# Side-chain substitutions in a minibinder against SsrA-binding protein

The site on this alphaproteobacterial SsrA-binding protein posed a mixed chemical problem. Made largely of loops, it set hydrophobic side chains among charged groups and exposed backbone, so a binder had to cover greasy patches without stranding the polar atoms beside them. All structures and outcomes here were computed, and any change in binding is a prediction rather than a measurement.

Target sequence: MRSLIKSGQVAVNRKARYEYSINDTIEAGIALTGAEVKSIRYGLVNITDGFVSADKDGNLILKNVVIQSLPTAAKIVHFDERRGRQLLLHNSQIRRLSGKLNEKGATIVPLKLYFNSRGLLKVLLGIGFGKTRTDKRQTIKKREWDREKARLIRGKKIK

Starting binder, a helical protein of 81 residues: EFLTPDEAFQIMVYIAKLPKEQREKAMKMMKKNLKEQKKPTEEDKEFKKKLEGYKEEYFKKYGLDEEKKKAIEELIDIFFN

Structure prediction before any mutation:
Amino acid sequence: MRSLIKSGQVAVNRKARYEYSINDTIEAGIALTGAEVKSIRYGLVNITDGFVSADKDGNLILKNVVIQSLPTAAKIVHFDERRGRQLLLHNSQIRRLSGKLNEKGATIVPLKLYFNSRGLLKVLLGIGFGKTRTDKRQTIKKREWDREKARLIRGKKIK
Amino acid sequence: EFLTPDEAFQIMVYIAKLPKEQREKAMKMMKKNLKEQKKPTEEDKEFKKKLEGYKEEYFKKYGLDEEKKKAIEELIDIFFN
């Protein structure tokens, strides 16, 4: 069975750039079931509200990522679409990210989900801090200006 | 694995039959994620033609109402835009 998404980018978290000042990134694997990977290959995933936390054992867990269930050929497989999913990282990376999670105001969020050149599913994590209300207003103002300029350019080309 | 037309329609029918709110959320996720994808390959275009050719047979097979038929037509475009 040929999947719709075979390689490259699966999902992008555009909200993260709006909400956070991202100052570092790190690539991680994700512990997923075959049913979850099947759904991801059809684009049935939303990472926009995702974030990383540590569990009681010190594992890093990706939370609030939604994967929509699909049937299999032999049976319907229902899974918890919102379950926490363990990140696959080297021990040094776990220690680094755990340290960042202890910093006040710090957050770790999924920026994009993709298949790497070897066909393995990876998530690019962003490490950053929430933007202030003033920073958000400046970002909105620039986006509105950029959209207006783009609209004006398109208007000229249409004619 | 290779997706067959029967498997593709099984998936699309499953999504079309989800409760309205859940169907809309699923289709929004797919549309957003496919918008970020590369252009369709020639294999993708050929598969889309095959699905379009079988569409009426599957509409009858699954006994679909007009709302669900419209959802499946949108799903074909989302998958193979």

Substitutions always refer to the binder. Each mutant was compared with the parent sequence, meaning the best design up to that point.

## 1. L3H/N33V

L3H/N33V came out far behind in the prediction, with no reliable bound structure. Binder L3 had rested against target M1, R2 and Y42, while N33, in helix 2, had packed on target V10 and A11 and hydrogen-bonded to the backbone of G43 and V45. Valine's side chain cannot make those bonds, though the more polar histidine may also have contributed.

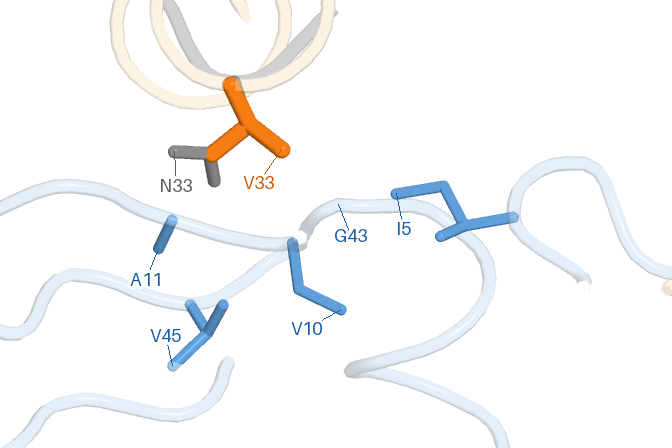
N33V laid onto the parent's pose near target V10, A11, G43 and V45, with the old side chain gray, the new one orange and target residues blue. Here and below, any dashes link polar atoms that lie close in one sampled model; some don't hold up in repeat predictions, and the text doesn't count them.

## 2. L34I

L34I was expected to reduce affinity. The helix 2 leucine had packed on target I5, whereas isoleucine met L4 instead. Since the two are similarly hydrophobic, the position of the branch probably mattered.

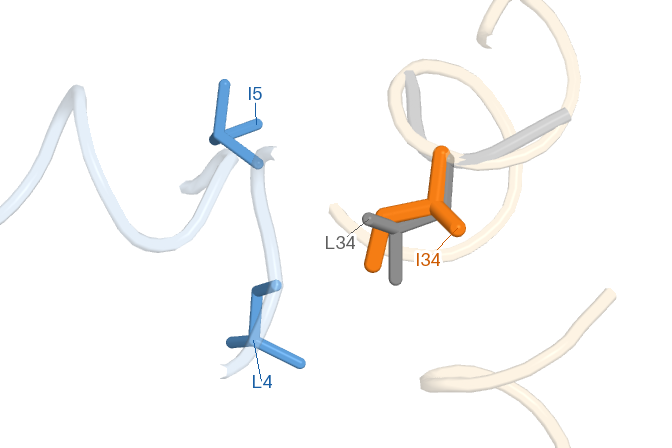
L34I beside target L4 and I5.

## 3. E1D/Q22E

The prediction placed E1D/Q22E behind the parent sequence. Binder E1 had shared a backbone hydrogen bond with target M1, but aspartate only grazed M1 and R2. Position 22 had no lasting target contact in either form. The looser terminus or the added negative charge could have been responsible.

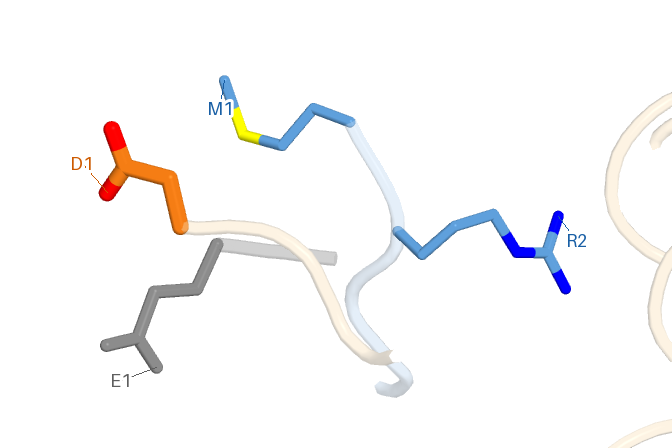
E1D with target M1 and R2.

## 4. L3P/M30Q

Predicted binding fell sharply with L3P/M30Q, and the complex could not be modelled with confidence. Proline constrains the backbone and lacks an amide hydrogen, which may have disturbed the binder loop lying against target M1, R2 and Y42. Glutamine also put a polar group where binder M30 had touched target L44.

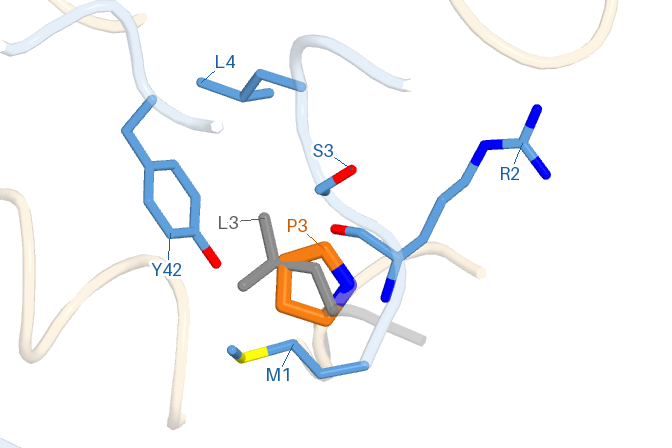
L3P superimposed on the parent's pose near target M1, R2, L4 and Y42.

## 5. E36W/Q37F

E36W/Q37F was expected to reduce affinity greatly and gave no dependable docking arrangement. In helix 2, E36 had formed a salt bridge with target R14, and Q37 had packed on target I5 while hydrogen-bonding to the backbone of Q9. Two bulky aromatics were probably poor replacements along this polar edge.

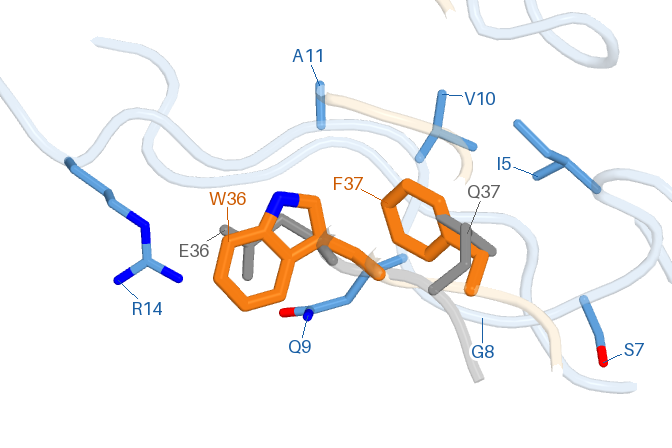
E36W and Q37F near target I5, Q9 and R14.

## 6. F80L

F80L came out behind in the prediction. The helix 4 phenylalanine had covered target L4, but leucine merely brushed R2, and binder L3 lost its packing on target M1. The smaller side chain apparently gave less support to this end of the interface.

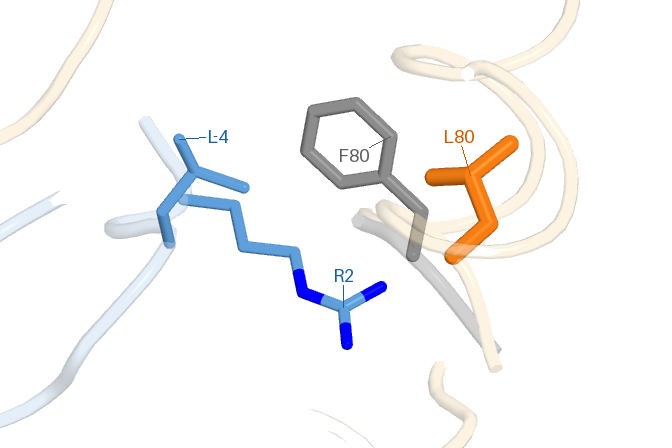
F80L with target R2 and L4.

## 7. Q22H

Q22H lowered the predicted affinity. Neither glutamine nor histidine at this helix 2 position held a consistent contact with the target, so the contacts left the result unexplained.

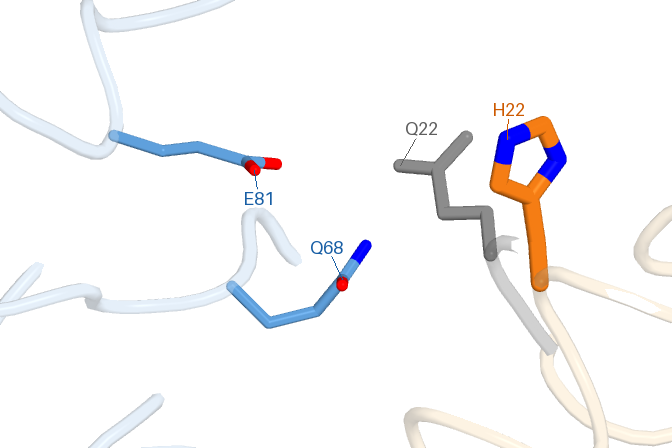
Q22H near target Q68 and E81.

## 8. E1F/F2L

With E1F/F2L, the mutant trailed its parent in the prediction. Binder F1 packed on target S3 and moved its backbone hydrogen bond there from M1. Binder L2 packed on target M1, which the phenylalanine had only skimmed. The extra packing may not have paid for rearranging the terminus and removing its acidic side chain.

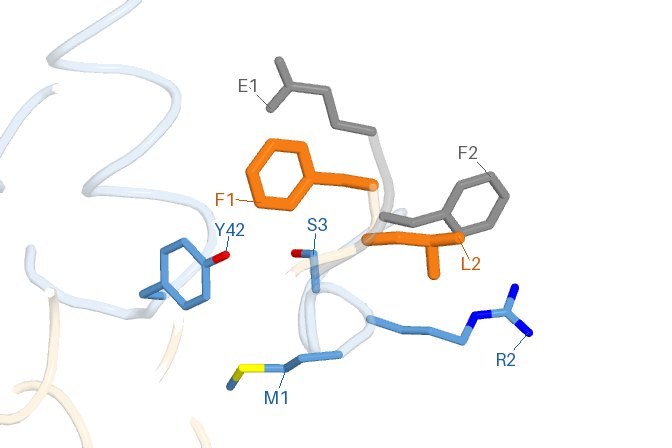
E1F and F2L beside target M1, R2 and S3.

## 9. M30A

M30A was expected to enhance affinity and became the parent sequence. Methionine had packed on target L44, whereas alanine only lightly touched Y42, G43 and L44. Binder E1 also gained packing on target R2. A small, helix-favoring residue may have let helix 2 settle more comfortably against the target loop.

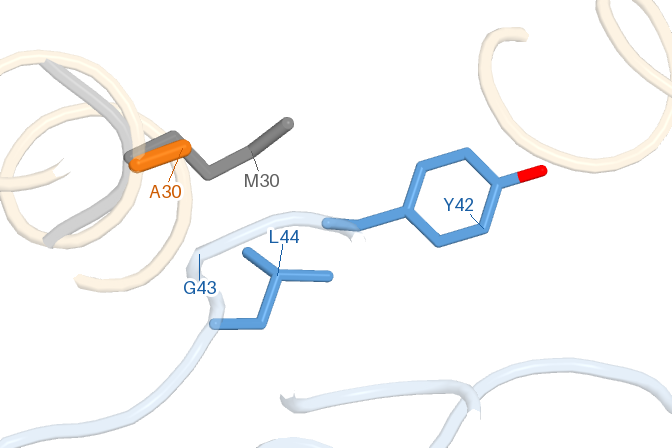
M30A facing target Y42, G43 and L44.

## 10. L3E/N33K

L3E/N33K fell far behind the new parent in the prediction, yielding no trustworthy complex. Glutamate placed a charge where binder L3 had packed on target M1. Lysine, long and cationic, seemed unlikely to reproduce the hydrogen bonds from binder N33 to the backbone of target G43 and V45. Either change could have caused the loss.

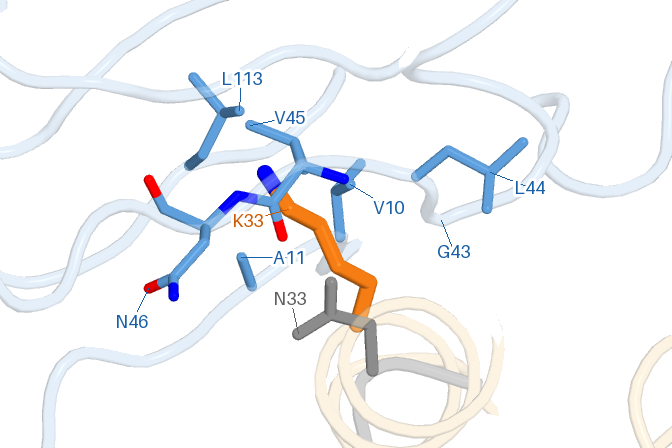
N33K overlaid on the parent's pose among target V10, A11, G43 and V45.

## 11. E1Y/Y14F

A reduction in affinity was predicted for E1Y/Y14F. Binder E1 had by now formed a salt bridge with target R2; tyrosine packed on S3 instead, and binder L3 lost contact with target M1. In helix 1, F14 kept the tyrosine's packing on target L70, P71 and I76 and added S69. That made the terminus the likelier cause, although the missing hydroxyl was not tested alone.

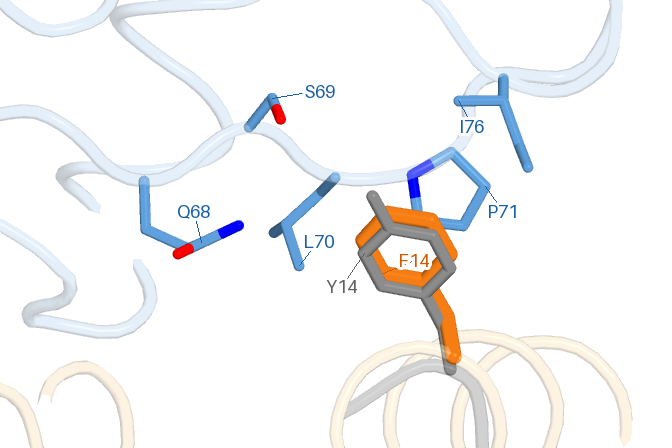
Y14F against target S69, L70, P71 and I76.

## 12. N33Y

N33Y alone was expected to reduce affinity severely, and no convincing bound structure emerged. Asparagine had fitted against target V10, A11 and G43 while bonding to the backbone of G43 and V45. Together with the valine and lysine mutants, this suggested that the position needed a compact side chain with the amide's hydrogen-bonding geometry.

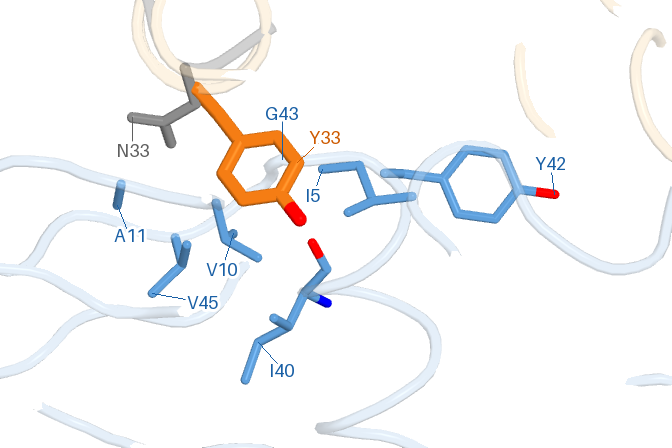
N33Y placed on the parent's pose near target V10, A11, G43 and V45.

## 13. I11V/K25R

I11V/K25R came out ahead in the prediction, and both substitutions were carried forward. Binder V11 preserved the isoleucine's packing on target Y42 and L70. Binder K25 had made no persistent contact, but arginine hydrogen-bonded to target Q68 and formed a salt bridge with E81, despite the like charge of nearby R82. Its broad guanidinium group offered a plausible explanation, though neither substitution was tested separately.

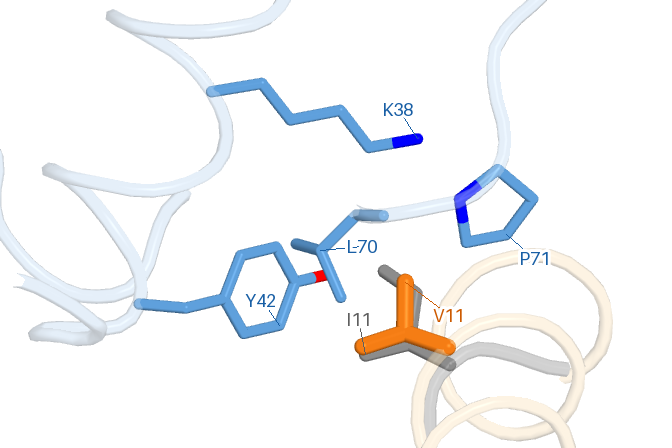
I11V beside target Y42 and L70.

## 14. R25E/A26I

Predicted affinity dropped with R25E/A26I. Glutamate lost the arginine's bonds to target Q68 and E81 and may have been repelled by the latter. Binder I26 added target L44 to the alanine's contact with Q68, while binder M29 lost its packing on target N46. Both charge reversal and crowding were possible causes.

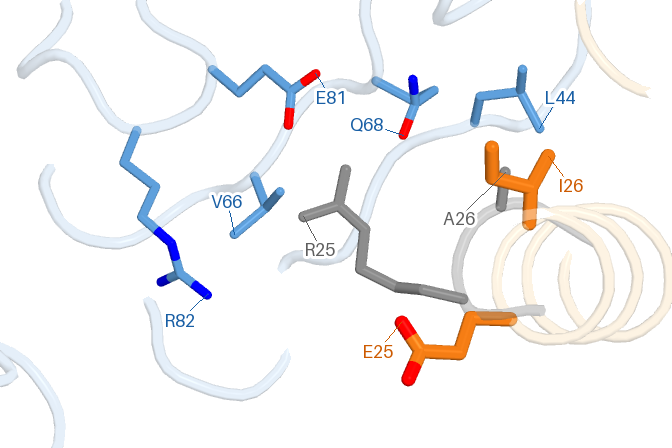
R25E and A26I near target L44, Q68, E81 and R82.

## 15. F2Y

F2Y left predicted affinity essentially unchanged and was not retained. Both rings packed on target M1, and binder Q37 picked up a contact with target I5. The added hydroxyl seemed to be tolerated without offering a benefit.

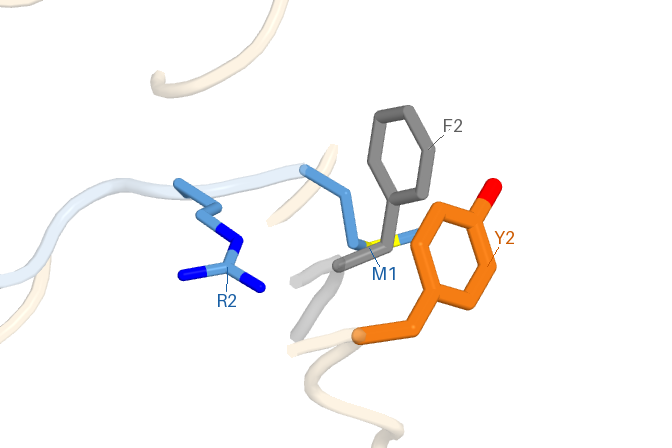
F2Y with target M1 and R2.

## 16. L3F/I15L

L3F/I15L ended up behind in the prediction. Binder F3 packed on target Y42, which leucine had scarcely touched in this parent, and L15 kept the isoleucine's contact with target L70. However, binder L34 lost its packing on target G43, as did binder F47 on target M1. The larger ring may have displaced its neighbors, though I15L could also have played a part.

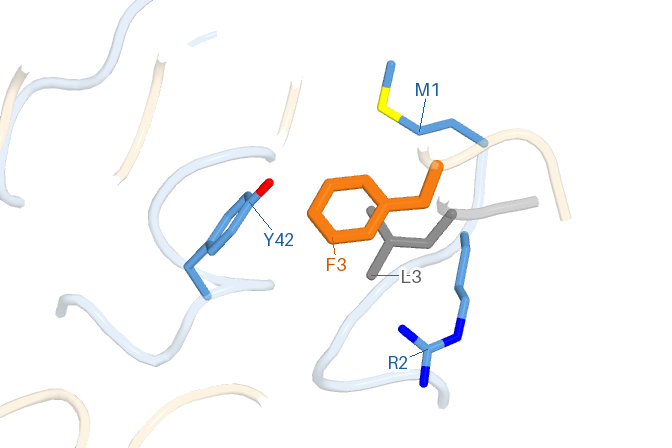
L3F near target M1, R2 and Y42.

## 17. K38Y/I72V

K38Y/I72V was expected to enhance affinity, and both substitutions were kept. In the loop after helix 2, binder K38 had lacked a stable partner, but tyrosine hydrogen-bonded to the backbone of target Q9. Binder Q37 gained a bond to the backbone of target V10. These gains may have outweighed losing the salt bridge from binder E36 to target R14 and the packing of binder F47 on target M1. Position 72 made no regular target contact, although an indirect effect remained possible.

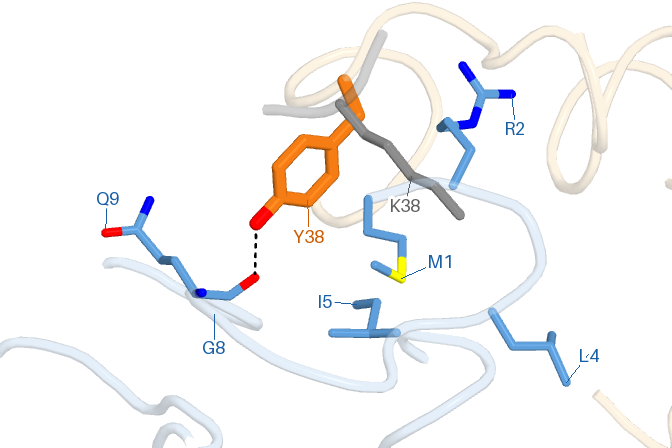
K38Y near target I5, G8 and Q9.

## The resulting design

The best design combined I11V/K25R/M30A/K38Y/I72V. It came out far ahead of the starting binder in the prediction, with a confidently modelled interface.

Final sequence: EFLTPDEAFQVMVYIAKLPKEQRERAMKMAKKNLKEQYKPTEEDKEFKKKLEGYKEEYFKKYGLDEEKKKAVEELIDIFFN

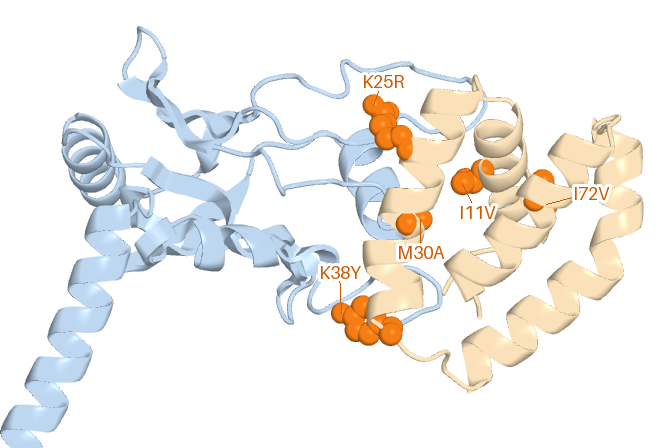
The final complex, with the target pale blue, the binder pale orange and side chains that differ from the start as orange spheres.

## What the predictions favored at this site

Helix 2 carried much of the interface. The clearest preference was for asparagine at binder position 33, bonded to the backbone of target G43 and V45. Around it, the predictions favored a small residue at 30 and leucine at 34, with binder M29 covering target L44, V45 and N46.

Polar partners flanked this center. In the final model, binder R25 engaged target Q68 and E81, binder Q22 also bonded to E81, and binder Q37 and Y38 reached the backbone of target V10 and Q9, respectively. Helix 1 supplied hydrophobic cover through V11, Y14 and I15, which together lay over target Y42, L70 and P71.

The predictions argued against replacing binder N33, and against isoleucine at 34, histidine at 22 or leucine at 80. Evidence from paired substitutions was less direct, but it favored keeping binder E1 and L3, and avoiding a negative charge at 25 or bulky aromatics at 36 and 37 together.